Scientist: How does a minibinder grip a site made largely of loops, where prolines and an aromatic ring offer nonpolar surface but charged side chains lie close by? The target is bacterial ribonuclease H.

Target sequence: MMERIRVYVDGCSLGNPGPGGYAALIKVDGEEIVISGGAPFSTNNRMELLAVIKALSFFKEPKEIIIFSDSEYVIKGATEWLLTWKKRGFKTSSGEPVKNLDLWRELERWLSFHQVRFEKVPAHSGHPENERVDRLAKREAKKWQKNIS

Starting binder: QEKKLSREELREAAISFLEVFIQGKEAEEFKEMSDEELYELFKKYVKKYGKEKSKDKKMYRFFLQVLKQMAELAQ

The predicted pose of the binder on its target:
């Protein structure tokens, strides 16, 4: 029996758009792996998506993964909107490309590669893993904010 | 007081900015652009951003600095 991998993600920007940061905490086989990074200019939603993408891309073999996120945008996009977007060529009802198309296409490829389930974590729930990734993501964003001042 | 950024830092700043505003491009497409191609596209969108009333003035000044330094790379 393969143990399911647990991933906790968060992303943020200081201003929206503004300096951004993302983080993922991966728990596998009793070990913890931390992935984090930043961007000089991004949005909250882009950083939330990127956190998931970076975590999934860490694994070179298909895995069973649970992603814990407090982002309604990521969860609804991945579990509800993505199917419709794929059928419509990633366009809105008005014919415009969906926002963050570049990241949604990449995420879709990783969702096809792995077996992924999403779990919503309530914001400000006091959950230790969510607090850790929140702090890491903010730390990365602040590194870029400091460079801009 | 102007901070000098490396070529890689200049490209990263420009690409991150463009990714916010341009839909329909893959991440690799920006990375594969020449310095001149990236500069011209970045210049276009920085000018658009400068006209927005809601712009972050510190970020705008930062991107003007990036644009200036990228002009030197594009020669």
């Amino acid at each position: 029996m393969m143990e399911r991998i647990r991933v906790y993600v968060d992303g943020c920007s200081l201003g929206n758009p503004g300096p951004g940061g993302y983080a993922a905490l991966i728990k596998v086989d009793g070990e913890e792996i931390v992935i984090s990074g930043g961007a000089p200019f991004s949005t909250n939603n882009r950083m939330e998506l990127l956190a998931v993408i970076k975590a999934l891309s860490f694994f070179k073999e298909p895995k069973e993964i649970i992603i814990f996120s407090d982002s309604e945008y990521v969860i609804k996009g991945a579990t509800e909107w993505l199917l419709t977007w794929k059928k419509r060529g990633f366009k809105t009802s008005s014919g415009e490309p969906v926002k963050n198309l570049d990241l949604w296409r990449e995420l879709e490829r990783w969702l096809s590669f792995h077996q992924v389930r999403f779990e919503k974590v309530p914001a400000h729930s006091g959950h230790p893993e969510n607090e850790r990734v929140d702090r890491l993501a903010k730390r990365e964003a602040k590194k870029w904010q400091k460079n801009i001042s | 007081q102007e901070k000098k950024l490396s070529r890689e830092e200049l490209r990263e700043a420009a690409i991150s900015f463009l990714e916010v505003f341009i839909q329909g491009k893959e991440a690799e497409e920006f990375k594969e652009m020449s310095d001149e191609e990236l500069y011209e596209l970045f210049k276009k969108y920085v000018k658009k951003y400068g006209k927005e009333k809601s712009k972050d003035k510190k970020m705008y000044r930062f991107f003007l600095q990036v644009l200036k330094q990228m002009a030197e790379l594009a020669q």

Colleague: All structures and binding outcomes here are computed predictions, not laboratory measurements. Initially, binder S16, F17, V20 and F21 in helix 1, with M59 and F63 in helix 4, surround target loop residue F41. This design is our first reference, the best so far, on which each candidate is built.

Scientist: What does the binder replacement E19->K do?

Colleague: Predicted affinity holds level. In helix 1, glutamate forms a salt bridge with target R46 but sits near the negative target D102. Lysine only grazes both, so lost attraction and relieved repulsion may cancel. The reference stays.

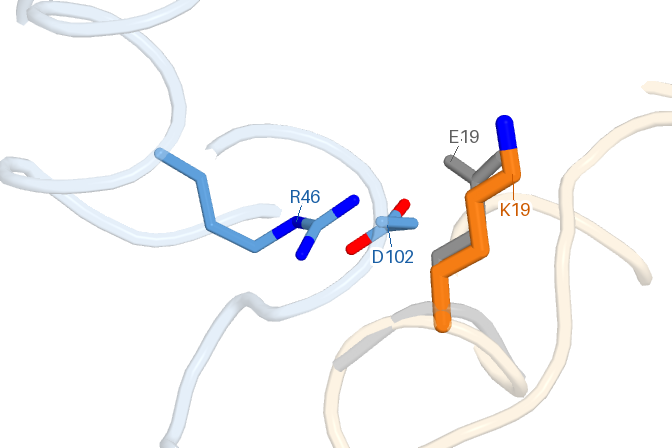
E19->K beside target R46 and D102, with the old side chain gray, the new one orange and target residues blue. These views use one predicted model apiece and draw its polar contacts as dashes; the text follows the consensus of the predictions, so the two can differ.

Scientist: And S16->V + V20->Q + M59->Y?

Colleague: The modelled interface is about as good, and nothing is adopted. Valine lacks serine's hydrogen bond to the target F41 backbone, glutamine retains only target P17, and tyrosine loses target P19. The binder also sits differently, which obscures the individual effects.

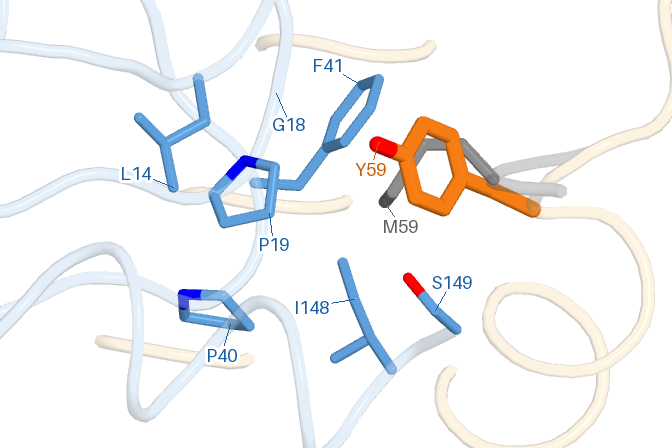
M59->Y near target P19, F41 and I148.

Scientist: What about V20->G + F63->V?

Colleague: Predicted affinity falls sharply. Both original side chains rest against target F41, and binder V20 also meets target P17 and S42. No reliable bound arrangement emerges. Shrinking both probably removes nonpolar cover, and glycine may loosen helix 1.

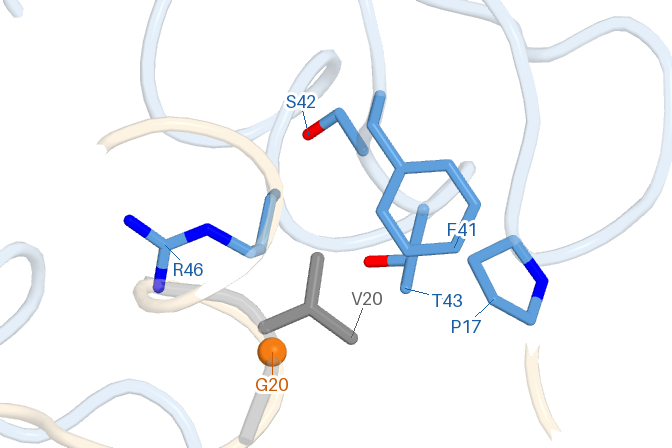
V20->G overlaid on the reference pose, near target P17, F41 and S42.

Scientist: How does A13->Q + F63->D fare?

Colleague: It is predicted to diminish binding greatly. Alanine in helix 1 meets target P40 and phenylalanine meets target F41, but the candidate cannot be placed with confidence. Burying a carboxylate against a ring is plausibly costly, though glutamine may contribute.

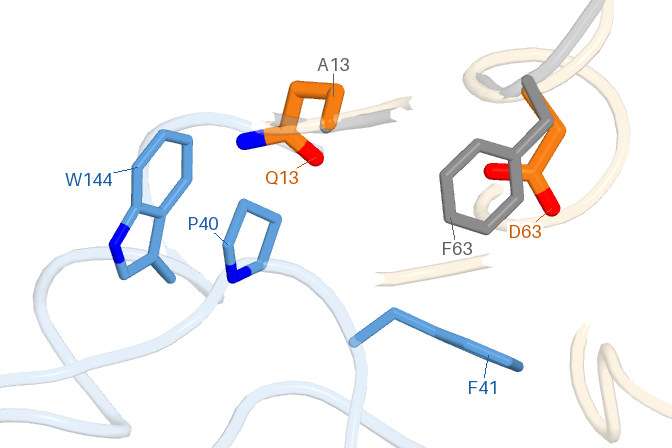
A13->Q + F63->D overlaid on the reference pose, near target P40, F41 and W144.

Scientist: What happens with F17->I + E19->K + F63->L?

Colleague: The modelled interface deteriorates. Isoleucine still reaches target F41, leucine has no stable contact, and the salt bridge to target R46 goes. Helix 1 also loses contacts with target P40 and F41, suggesting that the combination unsettles it.

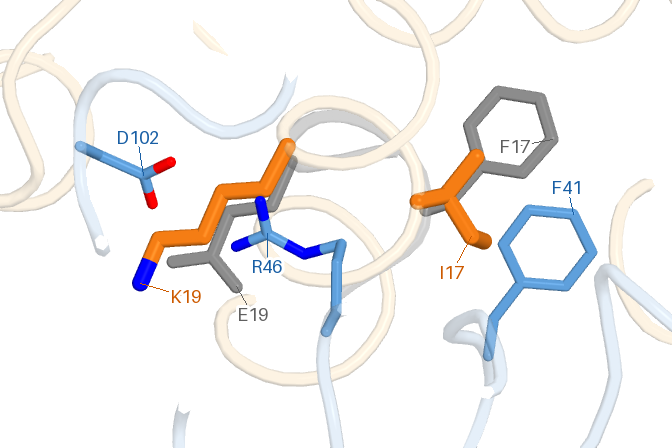
F17->I and E19->K with target F41, R46 and D102.

Scientist: And E26->T + A74->L?

Colleague: Predicted affinity hardly moves, so the reference stands. Binder loop residue E26 forms salt bridges with target R105 and R109, whereas threonine just brushes target D102. Those bridges may be worth little, as is common when water competes. Binder position 74, in helix 4, has no lasting contact either way.

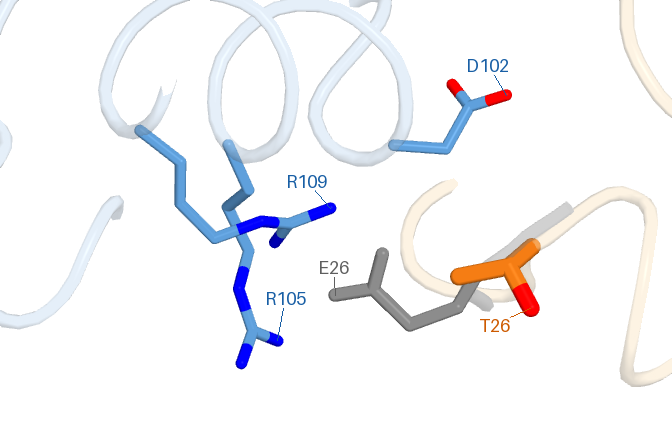
E26->T near target D102, R105 and R109.

Scientist: What comes of K3->Y + E19->V?

Colleague: This pair is predicted to diminish binding. The binder's opening loop loses its hydrogen bond to target N147, and valine leans on target R46 without a salt bridge. Binder S16 also loses its hydrogen bond to target F41. Either replacement could be responsible.

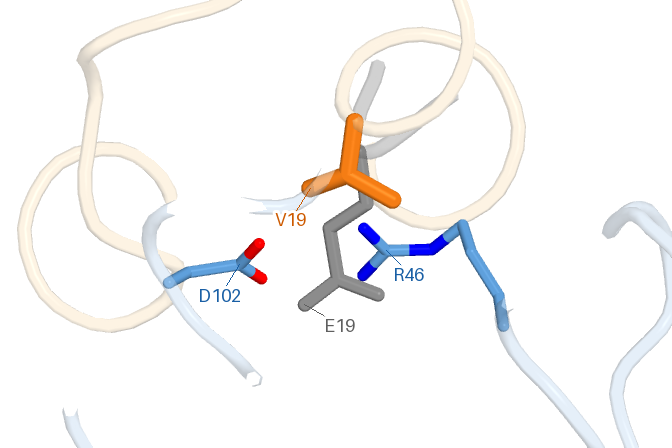
E19->V beside target R46 and D102.

Scientist: How about E12->D + M59->F?

Colleague: Predicted affinity falls. Glutamate in helix 1 lies against target P40 and W144, while the shorter aspartate scarcely reaches that proline. Phenylalanine keeps methionine's partners and adds target G18. Lost reach or a stiffer side chain could be the cost.

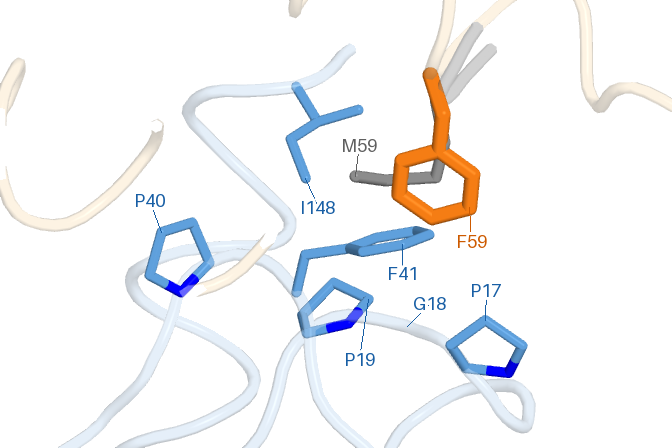
M59->F among target G18, P19, F41 and I148.

Scientist: What does V20->I do alone?

Colleague: The modelled interface is comparable, and valine stays. Isoleucine holds target F41 and S42 but loses target P17, so an extra carbon seems tolerated without benefit.

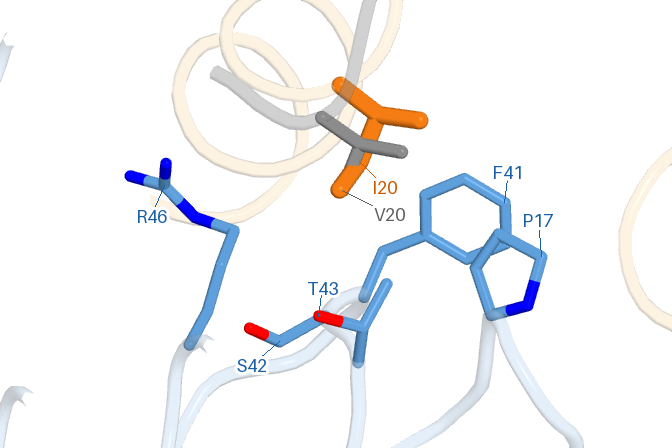
V20->I near target P17, F41 and S42.

Scientist: And A13->Q + F17->V + F62->L?

Colleague: Here the modelled interface deteriorates. The new side chains keep their respective partners, target P40, F41 and I148. However, binder E12 leaves target P40, and binder S16 loses its packing and hydrogen bond with target F41. The harm may therefore come through neighbors.

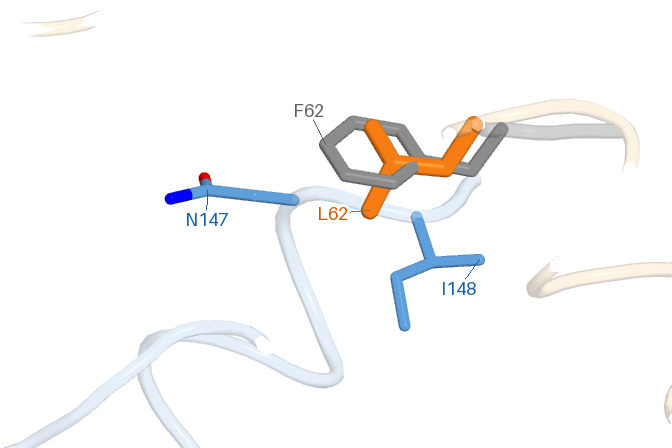
F62->L beside target N147 and I148.

Scientist: What follows from E19->Q + Y49->A?

Colleague: Predicted affinity is essentially unchanged, and neither is kept. Glutamine gives up the bridge to target R46, and alanine in helix 3 removes a marginal touch on target F41. Neither contact appears essential.

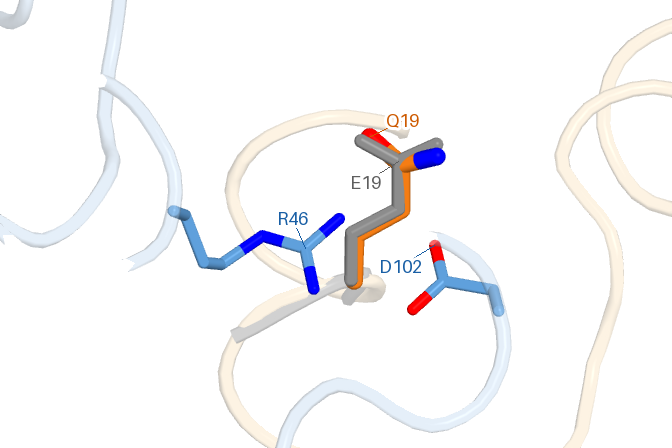
E19->Q beside target R46 and D102.

Scientist: How does L5->F + E19->L fare?

Colleague: Predicted affinity rises, making this the new reference. In the opening loop, phenylalanine settles against target N147, where leucine has no stable contact. Binder L19 only skims target R46 and D102, while binder E26 gains contact with that aspartate. Added surface and removal of a like charge could both help.

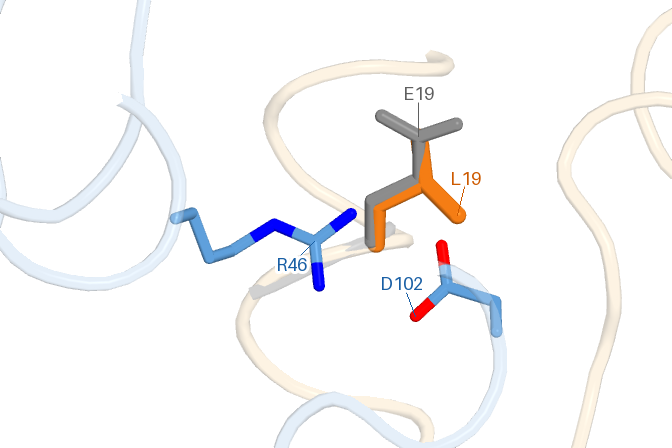
E19->L beside target R46 and D102.

Scientist: What about F17->V on that reference?

Colleague: The modelled interface holds steady, so phenylalanine remains. Valine still meets target F41, and binder F62 gains target P40. An aromatic ring seems optional here.

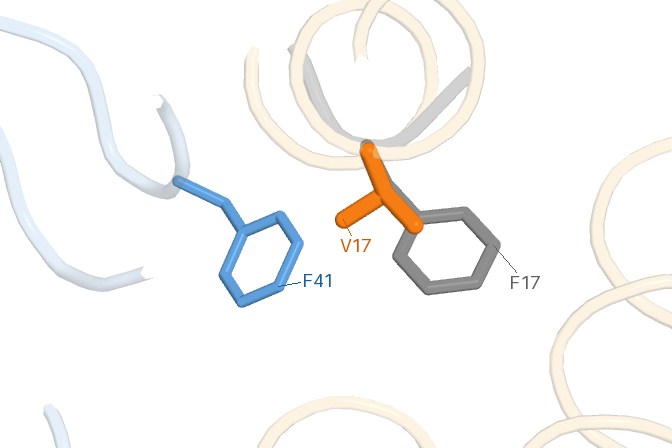
F17->V next to target F41.

Scientist: And L19->V?

Colleague: It is predicted to diminish binding. Valine makes fuller contact with target R46 and other contacts appear, but binder V20 loses target P17. The contacts don't clearly explain the result; beta-branched valine may suit the helix less than leucine does.

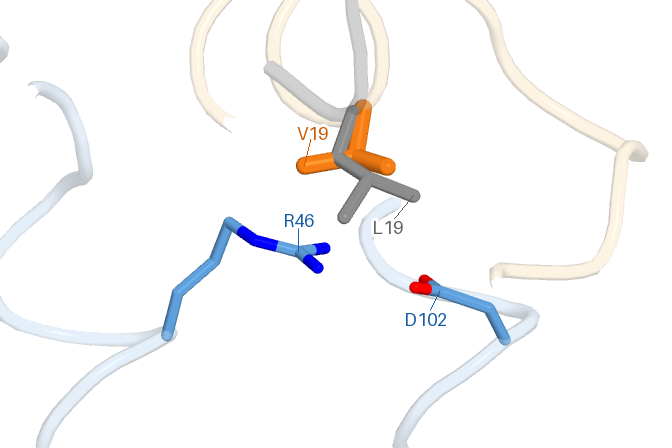
L19->V beside target R46 and D102.

Scientist: What does F5->H do?

Colleague: Predicted affinity stays similar, and phenylalanine is retained. Histidine lets go of target N147, and the hydrogen bonds from binder K3 and S16 disappear. That these losses cost so little cautions against crediting the earlier gain to binder F5 alone.

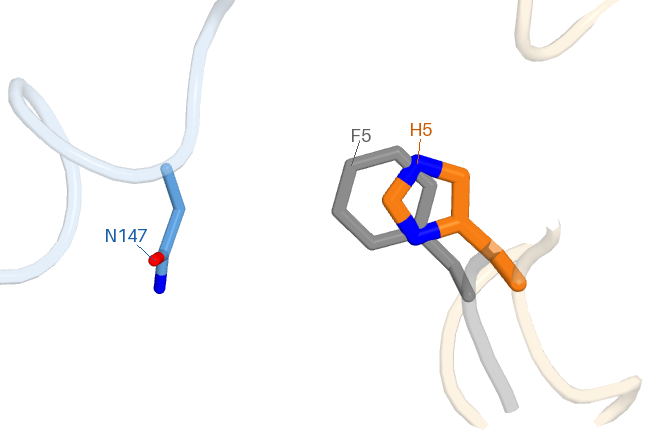
F5->H near target N147.

Scientist: How about A13->V + E29->D + K55->I?

Colleague: The modelled interface improves, and all three enter the reference. Valine keeps alanine's contact with target P40 and extends to target W144, plausibly filling nonpolar space. Binder positions 29, in helix 2, and 55, in a loop, lack stable target contacts before and after. Valine is the visible explanation, but its effect isn't isolated.

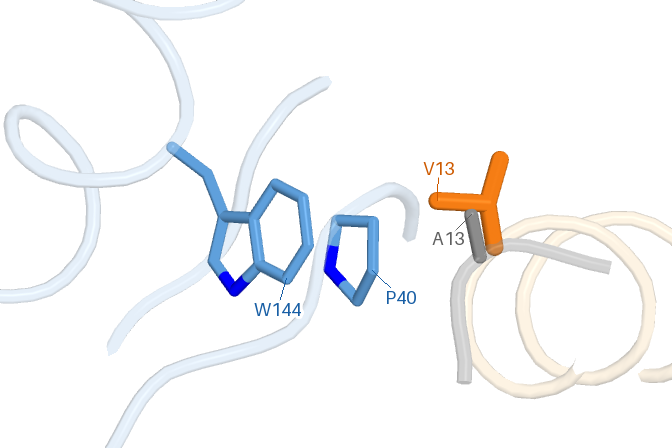
A13->V with target P40 and W144.

Scientist: What happens with E12->K + L19->Y + E26->D?

Colleague: Predicted affinity falls. Lysine adds a hydrogen bond to the target G38 backbone, and tyrosine lies against target R46 and D102. But aspartate loses target D102 and R105, with binder E28 taking over the salt bridge, and binder S16 leaves target P40. The new contacts apparently don't compensate.

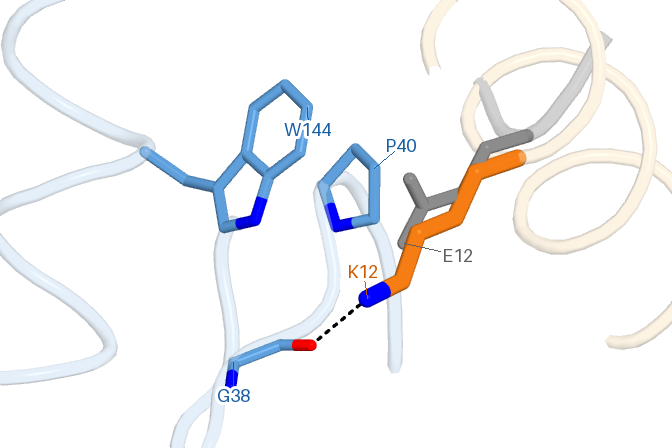
E12->K near target G38, P40 and W144.

Scientist: And F63->L alone?

Colleague: It is predicted to boost binding and joins the reference. Leucine has only a glancing contact with target F41, but binder I55 now rests on target P17 and F41, and binder Q23 regains target P97. A smaller, still nonpolar side chain may let that isoleucine approach. The earlier candidates with leucine, valine or aspartate here have binder K55 and other replacements, which could explain their different outcomes.

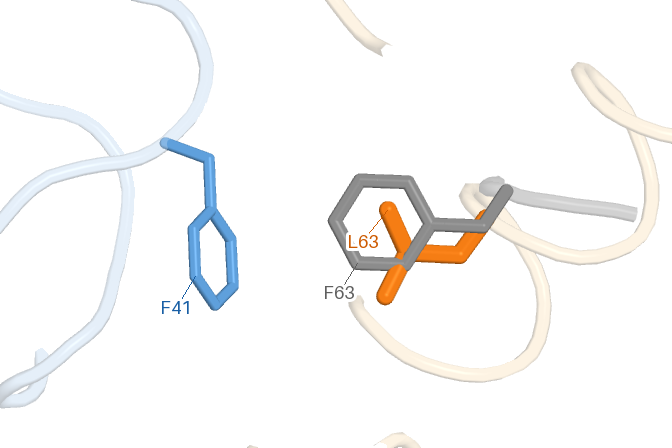
F63->L next to target F41.

Scientist: Which design is best overall?

Colleague: The one carrying L5->F + A13->V + E19->L + E29->D + K55->I + F63->L. Its interface is modelled with confidence, and its predicted affinity is far above the starting design's.

Final binder: QEKKFSREELREVAISFLLVFIQGKEAEDFKEMSDEELYELFKKYVKKYGKEKSIDKKMYRFLLQVLKQMAELAQ

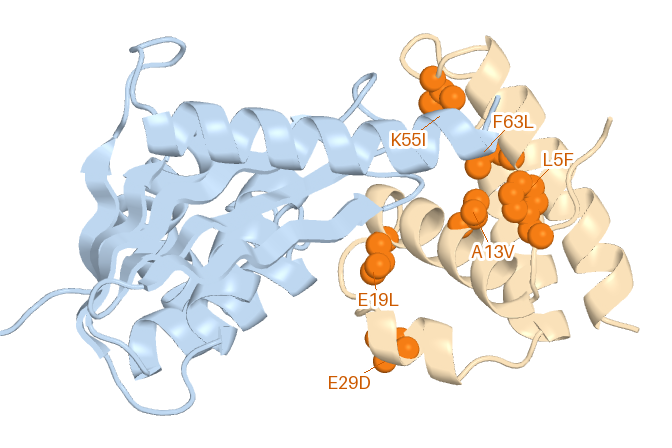
The final complex, with the target pale blue, the binder pale orange and side chains differing from the start as orange spheres.

Scientist: So what does this target want from a binder?

Colleague: The predictions favor a nonpolar enclosure around target F41, built from binder F17, V20, F21, I55 and M59, with leucine preferred to phenylalanine at binder position 63 in that setting. Alongside it, binder V13 covers target P40 and W144, binder E12 reaches the same proline, and binder F62 meets target I148. Polar binder residues K3, S16 and Q23 hydrogen-bond to target N147 and the backbones of target F41 and N100, though the first two bonds seem dispensable in some settings.

At binder position 19, the predictions favor leucine over valine, and the starting salt bridges appear optional. They argue against combinations that put glycine at binder position 20 or a charge at 63, and against assuming that extra contacts mean a better fit.